# Shaping a minibinder against a TusE/DsrC/DsvC sulfur relay protein

The starting design is a 74-residue helical minibinder that rests its third helix, and part of its second, against a TusE/DsrC/DsvC family sulfur relay protein from Pseudomonadota. All structures and binding effects described here are computed, not measured.

Target sequence: MSEARATADTLLIEGTEYRLDQGGYLLDSSCWTKGFAEAMAVKESLQLNPEHWQLIEFARNHYFRYDDTPAMRVLVKWTRKQFGNENGNSRYLYRLFPEGPGKQLSLLAGLPKPVSCI

Starting binder: STPAERAERRFRRQLRLSARGVRNGDVRGYDRAQRRIKKILRQNDGIPAALKQAHHAVVARFRVWEVEQAKANQ

Co-folded model of the target and the binder:
């Protein structure tokens, strides 16, 4: 890792360099693009469907409005409104983000590492 | 002055303190300013987009500084 040419702390896509922290989270959220999310989805072994994109957009809007990534409770509530009551639960979010909804959503959305609790 | 104008002035002050914290490597000062900025944003919908952009630029600079400090300590 330390000897790799900045692979752990950069992602190069179509000539654009995206700097990452040690956990792989984008350092400058304002530089995010859909191309970044697509490259990150490959790294995370995810195929992005429309629900993923809607959650990414929601998480980004939430971050830039409140300076915080959405908590699980906020994601569940928004998902229920957006995708229906049967999908308004953490189980559905784990189906979309198997390695952890907060973690994977922040990776894809170019947001900082989420604080797991207050 | 209006509550919105007061909130904007408080935001600008904390943004300056936050940026100074990054320049000086003052983690405690940066963190304090960041907590105050977050509180202002939670309480006020009207902070101008340009100020929020400047704030997020400072956040990015601090995160770069943190990564560089971690590498220097290896």
């Amino acid at each position: 890792m330390s000897e790799a040419r900045a692979t752990a702390d950069t992602l190069l896509i179509e000539g654009t360099e995206y700097r990452l922290d040690q956990g792989g989270y984008l350092l400058d959220s304002s530089c995010w693009t859909k191309g970044f999310a697509e490259a990150m989805a490959v790294k995370e072994s995810l195929q992005l469907n429309p629900e993923h994109w809607q959650l990414i957009e929601f998480a980004r809007n939430h971050y830039f409005r409140y300076d915080d990534t959405p908590a699980m409770r906020v994601l569940v509530k928004w998902t229920r409104k957006q995708f229906g009551n049967e999908n308004g639960n953490s189980r559905y979010l784990y189906r979309l983000f198997p390695e952890g909804p907060g973690k994977q959503l922040s990776l894809l959305a170019g947001l900082p590492k989420p604080v797991s609790c207050i | 002055s209006t509550p919105a104008e007061r909130a904007e002035r408080r935001f600008r002050r904390q943004l300056r303190l936050s940026a100074r914290g990054v320049r000086n490597g003052d983690v405690r000062g940066y963190d304090r300013a960041q907590r105050r900025i977050k509180k202002i944003l939670r309480q006020n919908d009207g902070i101008p987009a340009a100020l929020k952009q400047a704030h997020h630029a400072v956040v990015a600079r601090f995160r770069v500084w943190e990564v560089e400090q971690a590498k220097a300590n290896q």

The binder's third helix runs from the target's Tyr63, Phe64 and Asp67 to acidic loops carrying Asp9, Asp21 and Asp28. Its second helix and the following loop meet target Asp67 and Arg65. Each mutant is compared with the parent, the best design so far, and replacements always refer to binder residues.

## Around the target's acidic loops

Binder Leu41 packs against target Asp67, and binder Ala60 against target Asp28. What happens with L41D and A60S?

Result: The mutant scores far below the parent and has no reliable pose. Aspartate may be repelled by target Asp67, though the serine could also contribute.

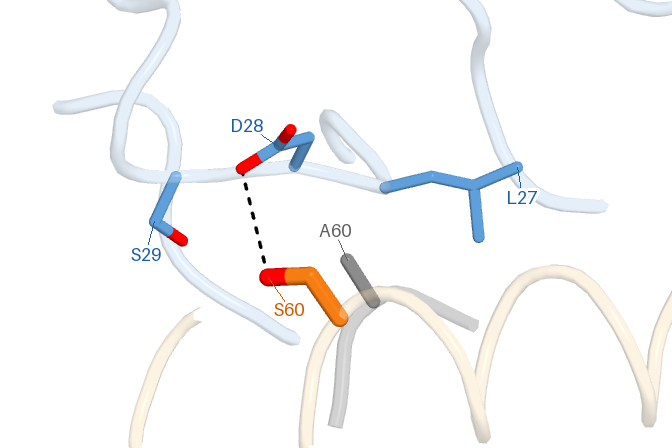
A60S near target Leu27, Asp28 and Ser29, with the old side chain gray, the new one orange and target residues blue. Throughout, dashed lines are the polar contacts of just the one model drawn; the text goes by what most predictions agree on, which may be fewer bonds.

Binder Lys38 grazes target Asp67 and Asp68, while binder Lys71 forms a salt bridge with target Asp9. How do K38R and K71L fare?

Result: They are predicted to weaken binding, leaving the pose uncertain. Arginine preserves its position's charge, so the likelier cost is that leucine cannot pair with Asp9.

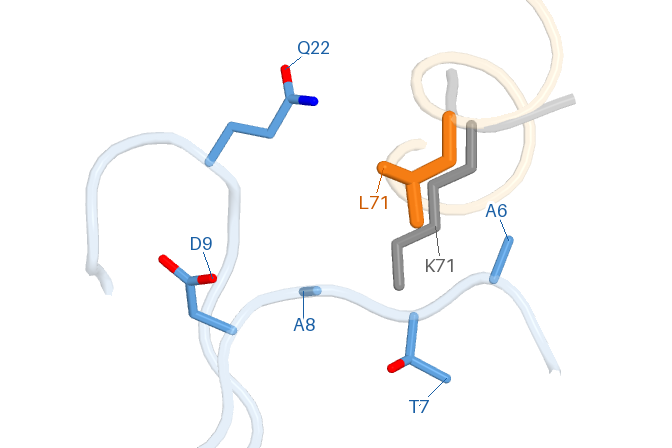
K71L near target Asp9 and Gln22.

Binder Asp45 forms a salt bridge with target Arg65, and binder His55 packs against and hydrogen-bonds to target Asp67. What do D45E and H55R do?

Result: The modelled interaction gets much weaker, with no dependable pose. The charges look complementary, so perhaps one of the longer side chains fits poorly.

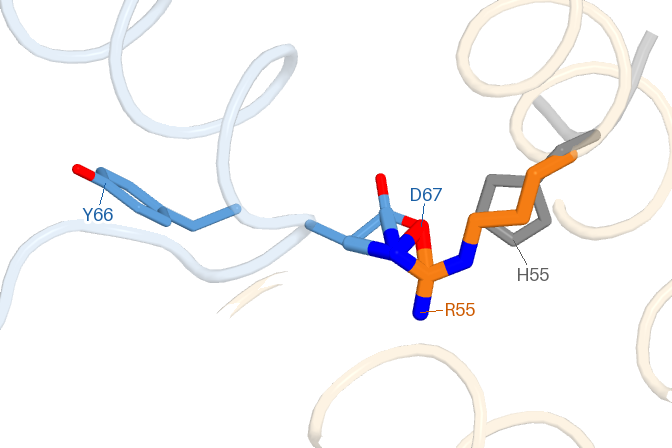
H55R near target Tyr66 and Asp67.

Binder Arg63 pairs with target Asp21, hydrogen-bonds to the backbone of Leu26 and Leu27, and packs against Leu27 and Pro112. What if R63L joins D45W, at the binder's link to target Arg65?

Result: The pair is predicted to be strongly deleterious, and no clear pose emerges. Both salt bridges become impossible, and leucine's side chain cannot donate hydrogen bonds.

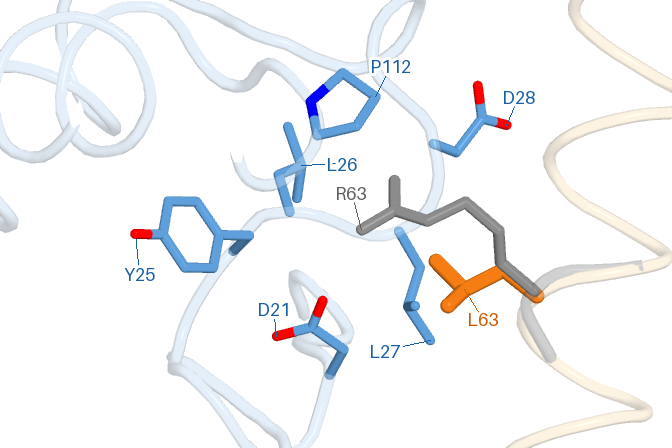
R63L, laid onto the parent's pose, near target Asp21, Leu26, Leu27 and Pro112.

## Along the binder's third helix

Binder Val59 only brushes target Tyr63, and binder Ala70 has no lasting contact. What comes of V59L and A70L?

Result: The mutant is far inferior by the score and cannot be placed reliably. Such sparse original contacts do not explain why.

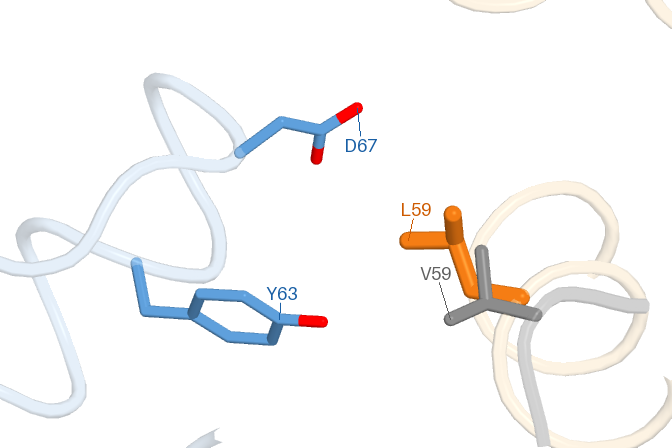
V59L near target Tyr63 and Asp67.

Binder Arg63 engages target Asp21 and the nearby backbone, while binder Gln74 skims target Gln22. How do R63Q and Q74L compare?

Result: They are predicted to weaken binding greatly, without a settled pose. Glutamine, like leucine, lacks arginine's charge and reach, which may be the shared problem, though neither is tested alone.

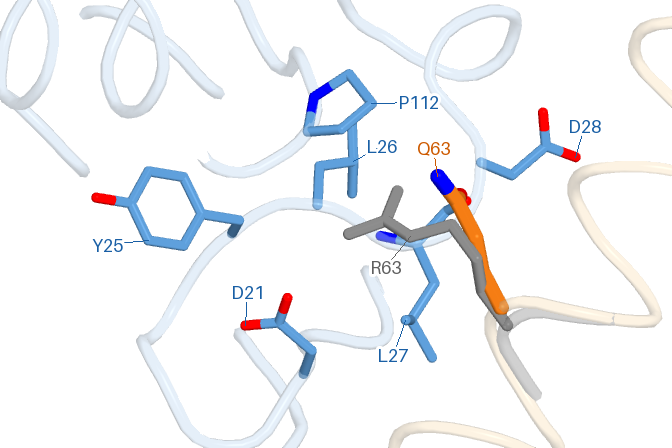
R63Q, laid onto the parent's pose, near target Asp21, Leu26, Leu27 and Pro112.

Binder His56 packs against target Tyr63, Phe64 and Asp67, and binder Val64 lightly touches target Arg19 and Leu27. What follows from H56N and V64Y?

Result: This mutant scores far lower, and its placement is uncertain. Asparagine may miss the ring's packing against the target's aromatics, or tyrosine may crowd the interface.

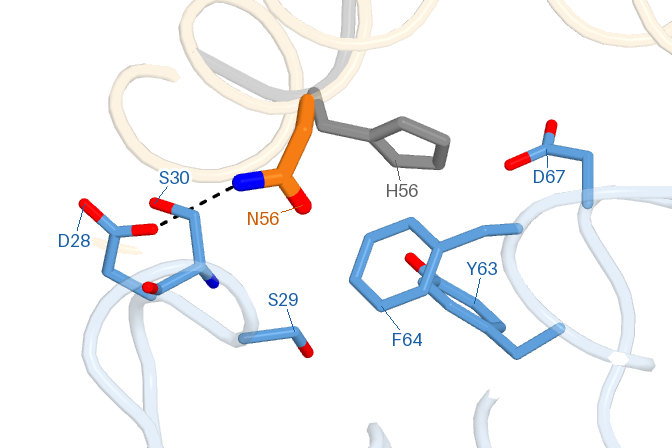
H56N near target Tyr63, Phe64 and Asp67.

Back to binder Leu41 and Ala60, which lie against target Asp67 and Asp28, respectively. What about L41E with A60R?

Result: The modelled interaction again gets much weaker, with no trustworthy pose. Glutamate brings negative charge toward Asp67, and arginine may be too large for alanine's space.

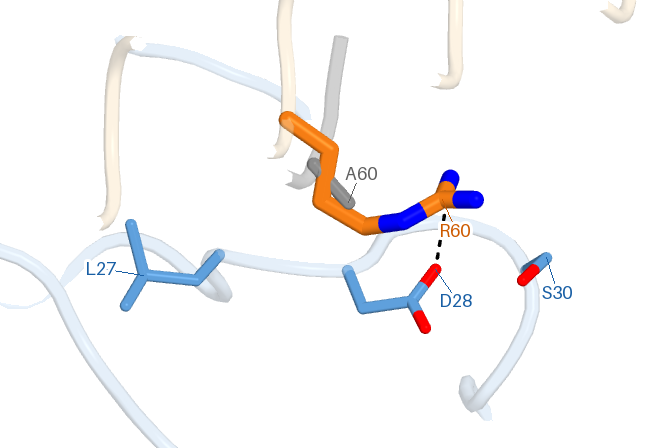
A60R near target Leu27, Asp28 and Ser30.

## Both flanks of the site

With binder Leu41 against target Asp67 and binder Val59 at the edge of target Tyr63, what do L41H and V59F bring?

Result: They are predicted to be about neutral, and the parent stays. Binder His41 packs against target Arg65 and Asp67, hydrogen-bonding to Asp67 and Arg65's backbone, while binder Phe59 packs against target Pro112. Binder His56 gains a hydrogen bond to Asp67, but binder His55 loses its packing there. Additional contacts need not mean a better design.

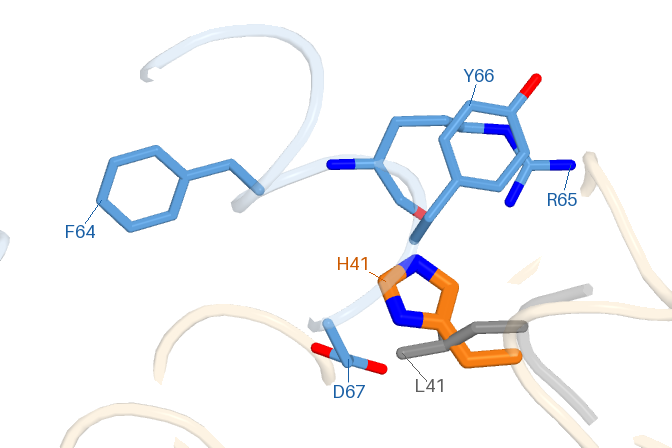
L41H near target Arg65 and Asp67.

Binder Arg42 has no persistent contact, whereas binder Val67 packs against target Asp21 and Leu27. Where do R42D and V67Y lead?

Result: The mutant scores far below the parent, with its pose unresolved. Tyrosine may overfill valine's place, and the charge reversal may suit this acidic surface poorly.

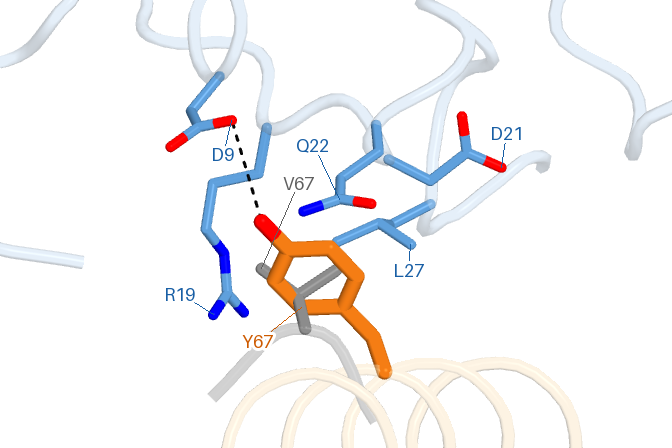
V67Y near target Asp21 and Leu27.

Binder Asp31 makes no steady contact, and binder Lys52 just reaches target Phe64. What is the effect of D31E and K52R?

Result: They are predicted to strengthen binding, and this mutant becomes the parent. Binder Glu31 still has no steady contact, and binder Arg52 only grazes target Phe64 and Arg65, so the contacts leave the gain unexplained.

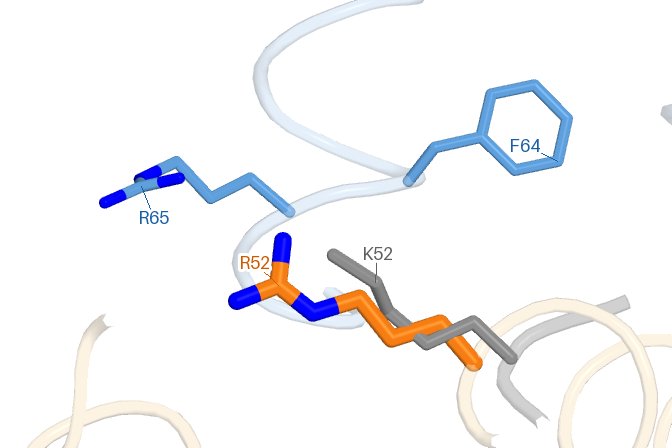
K52R near target Phe64 and Arg65.

Binder Gln34 brushes target Asp67, and binder Val67 sits against target Asp21 and Leu27. How do Q34F and V67P fare?

Result: The pair is predicted to be strongly deleterious, giving no reliable pose. Proline probably disturbs the third helix, and phenylalanine offers an aspartate no good partner.

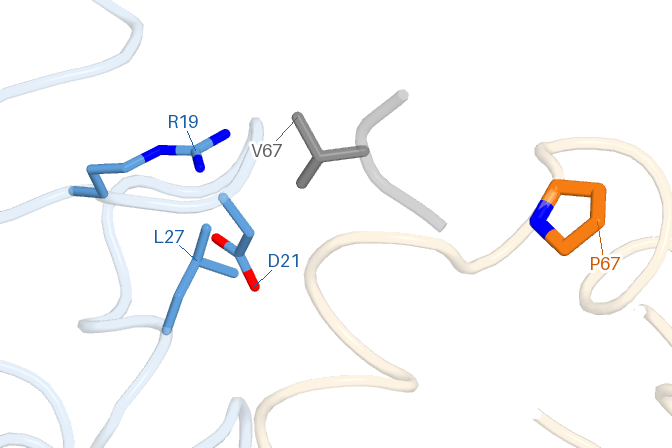
V67P, laid onto the parent's pose, near target Arg19, Asp21 and Leu27.

## The target's stretch from Tyr63 to Asp68

Binder Asp45 pairs with target Arg65, while binder His55 packs against and hydrogen-bonds to target Asp67. What happens with D45Q and H55N?

Result: This mutant is superior by the score and becomes the parent. Binder Gln45 hydrogen-bonds to Arg65, and binder Asn55 keeps the hydrogen bond to Asp67. Binder Leu41 adds packing against target Tyr66, and binder Arg52 bonds to target Phe64's backbone, though binder Lys38 loses a salt bridge the parent made with target Asp68. The neutral amides may let this region settle more closely, but their separate effects are unknown.

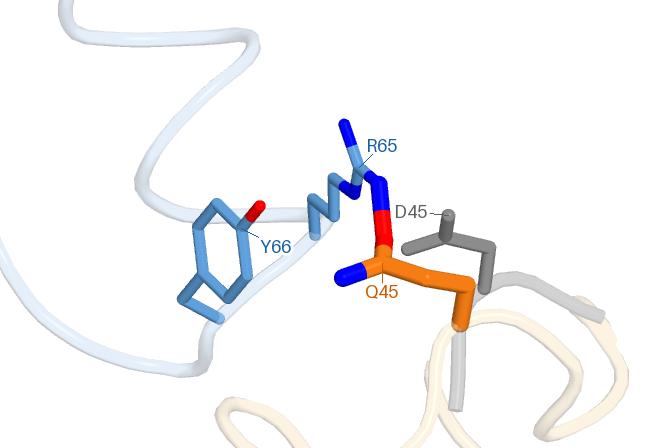
D45Q near target Arg65 and Tyr66.

Binder Asn55 now hydrogen-bonds to target Asp67, and binder His56 packs against target Tyr63, Phe64 and Asp67. What do N55L and H56N do?

Result: The modelled interaction gets much weaker, and the pose becomes uncertain. Leucine cannot supply that hydrogen bond, and asparagine again removes the ring, so either could be responsible.

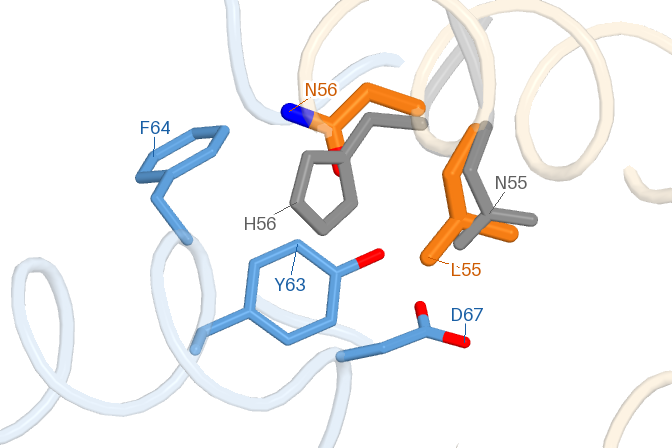
N55L and H56N, laid onto the parent's pose, near target Tyr63, Phe64 and Asp67.

Binder Gln34 skims target Asp67, and binder Leu41 packs against target Tyr66 and Asp67. What comes of Q34N and L41F?

Result: The mutant scores far below the parent. Both new residues keep the old contacts, binder His56 gains a hydrogen bond to target Asp67, and binder Lys71 regains its bridge to target Asp9. However, binder Lys38 stops packing against target Asp68, and binder Arg52 loses its bond to target Phe64's backbone. Phenylalanine may shift the helices, though these exchanges hardly account for so large a drop.

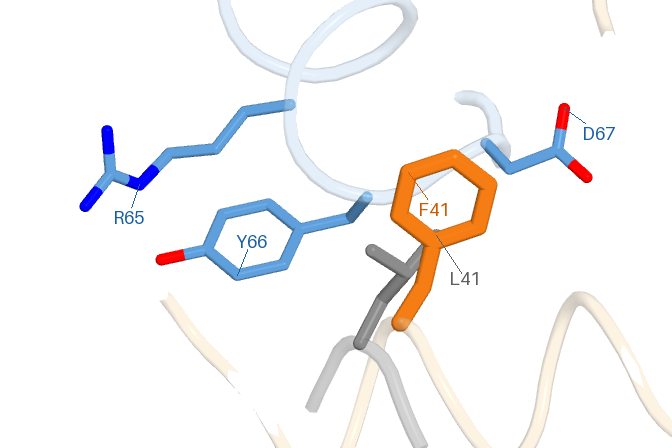
L41F near target Arg65, Tyr66 and Asp67.

Binder Gln34 makes only glancing contact with target Asp67, and binder Gln53 has no stable contact. What follows from Q34R and Q53N?

Result: They are predicted to strengthen binding, and both are kept. Binder Arg34 forms a salt bridge with Asp67, while binder Asn53 still has no stable contact. The bridges from binder Lys38 to target Asp68 and binder Lys71 to target Asp9 return. Arginine's charge and reach are the likely cause, although it is not tested alone.

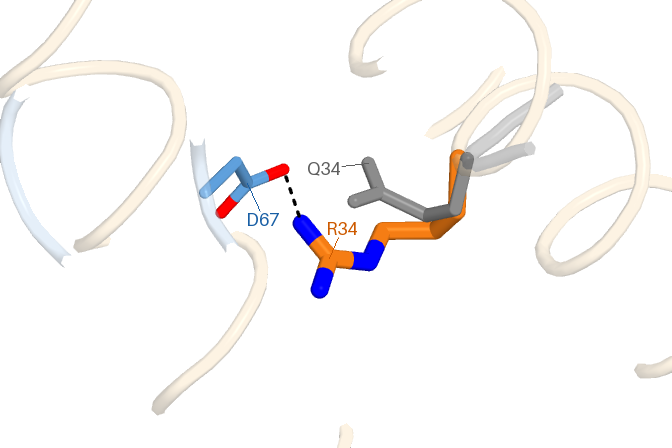
Q34R near target Asp67.

## What the target asks of a binder

This last mutant is the best overall. It carries D31E, Q34R, D45Q, K52R, Q53N and H55N, has a confidently predicted interface, and scores far above the start.

Final binder: STPAERAERRFRRQLRLSARGVRNGDVRGYERARRRIKKILRQNQGIPAALRNANHAVVARFRVWEVEQAKANQ

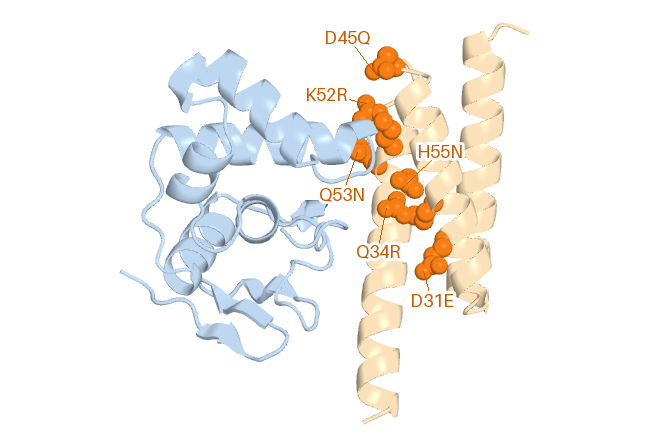
The final complex, with the target pale blue, the binder pale orange and side chains that differ from the start as orange spheres.

The predictions favor positive side chains facing the target's aspartates: binder Arg34 for Asp67, Lys38 for Asp68, Lys71 for Asp9, and Arg63 for Asp21 and the neighboring backbone. They also favor binder Gln45, Arg52 and Asn55 as hydrogen-bond partners for target Arg65, the Phe64 backbone and Asp67, respectively.

For packing, they favor binder His56 against target Tyr63 and Phe64, binder Leu41 against target Tyr66, and compact residues at binder positions 60 and 67.

Because replacements come in pairs, the warnings are tentative. The predictions argue against acids or phenylalanine at binder position 41, arginine or leucine at 55, extra bulk at 60 or 67, proline within the third helix, and giving up the binder's His56 ring or Arg63 charge.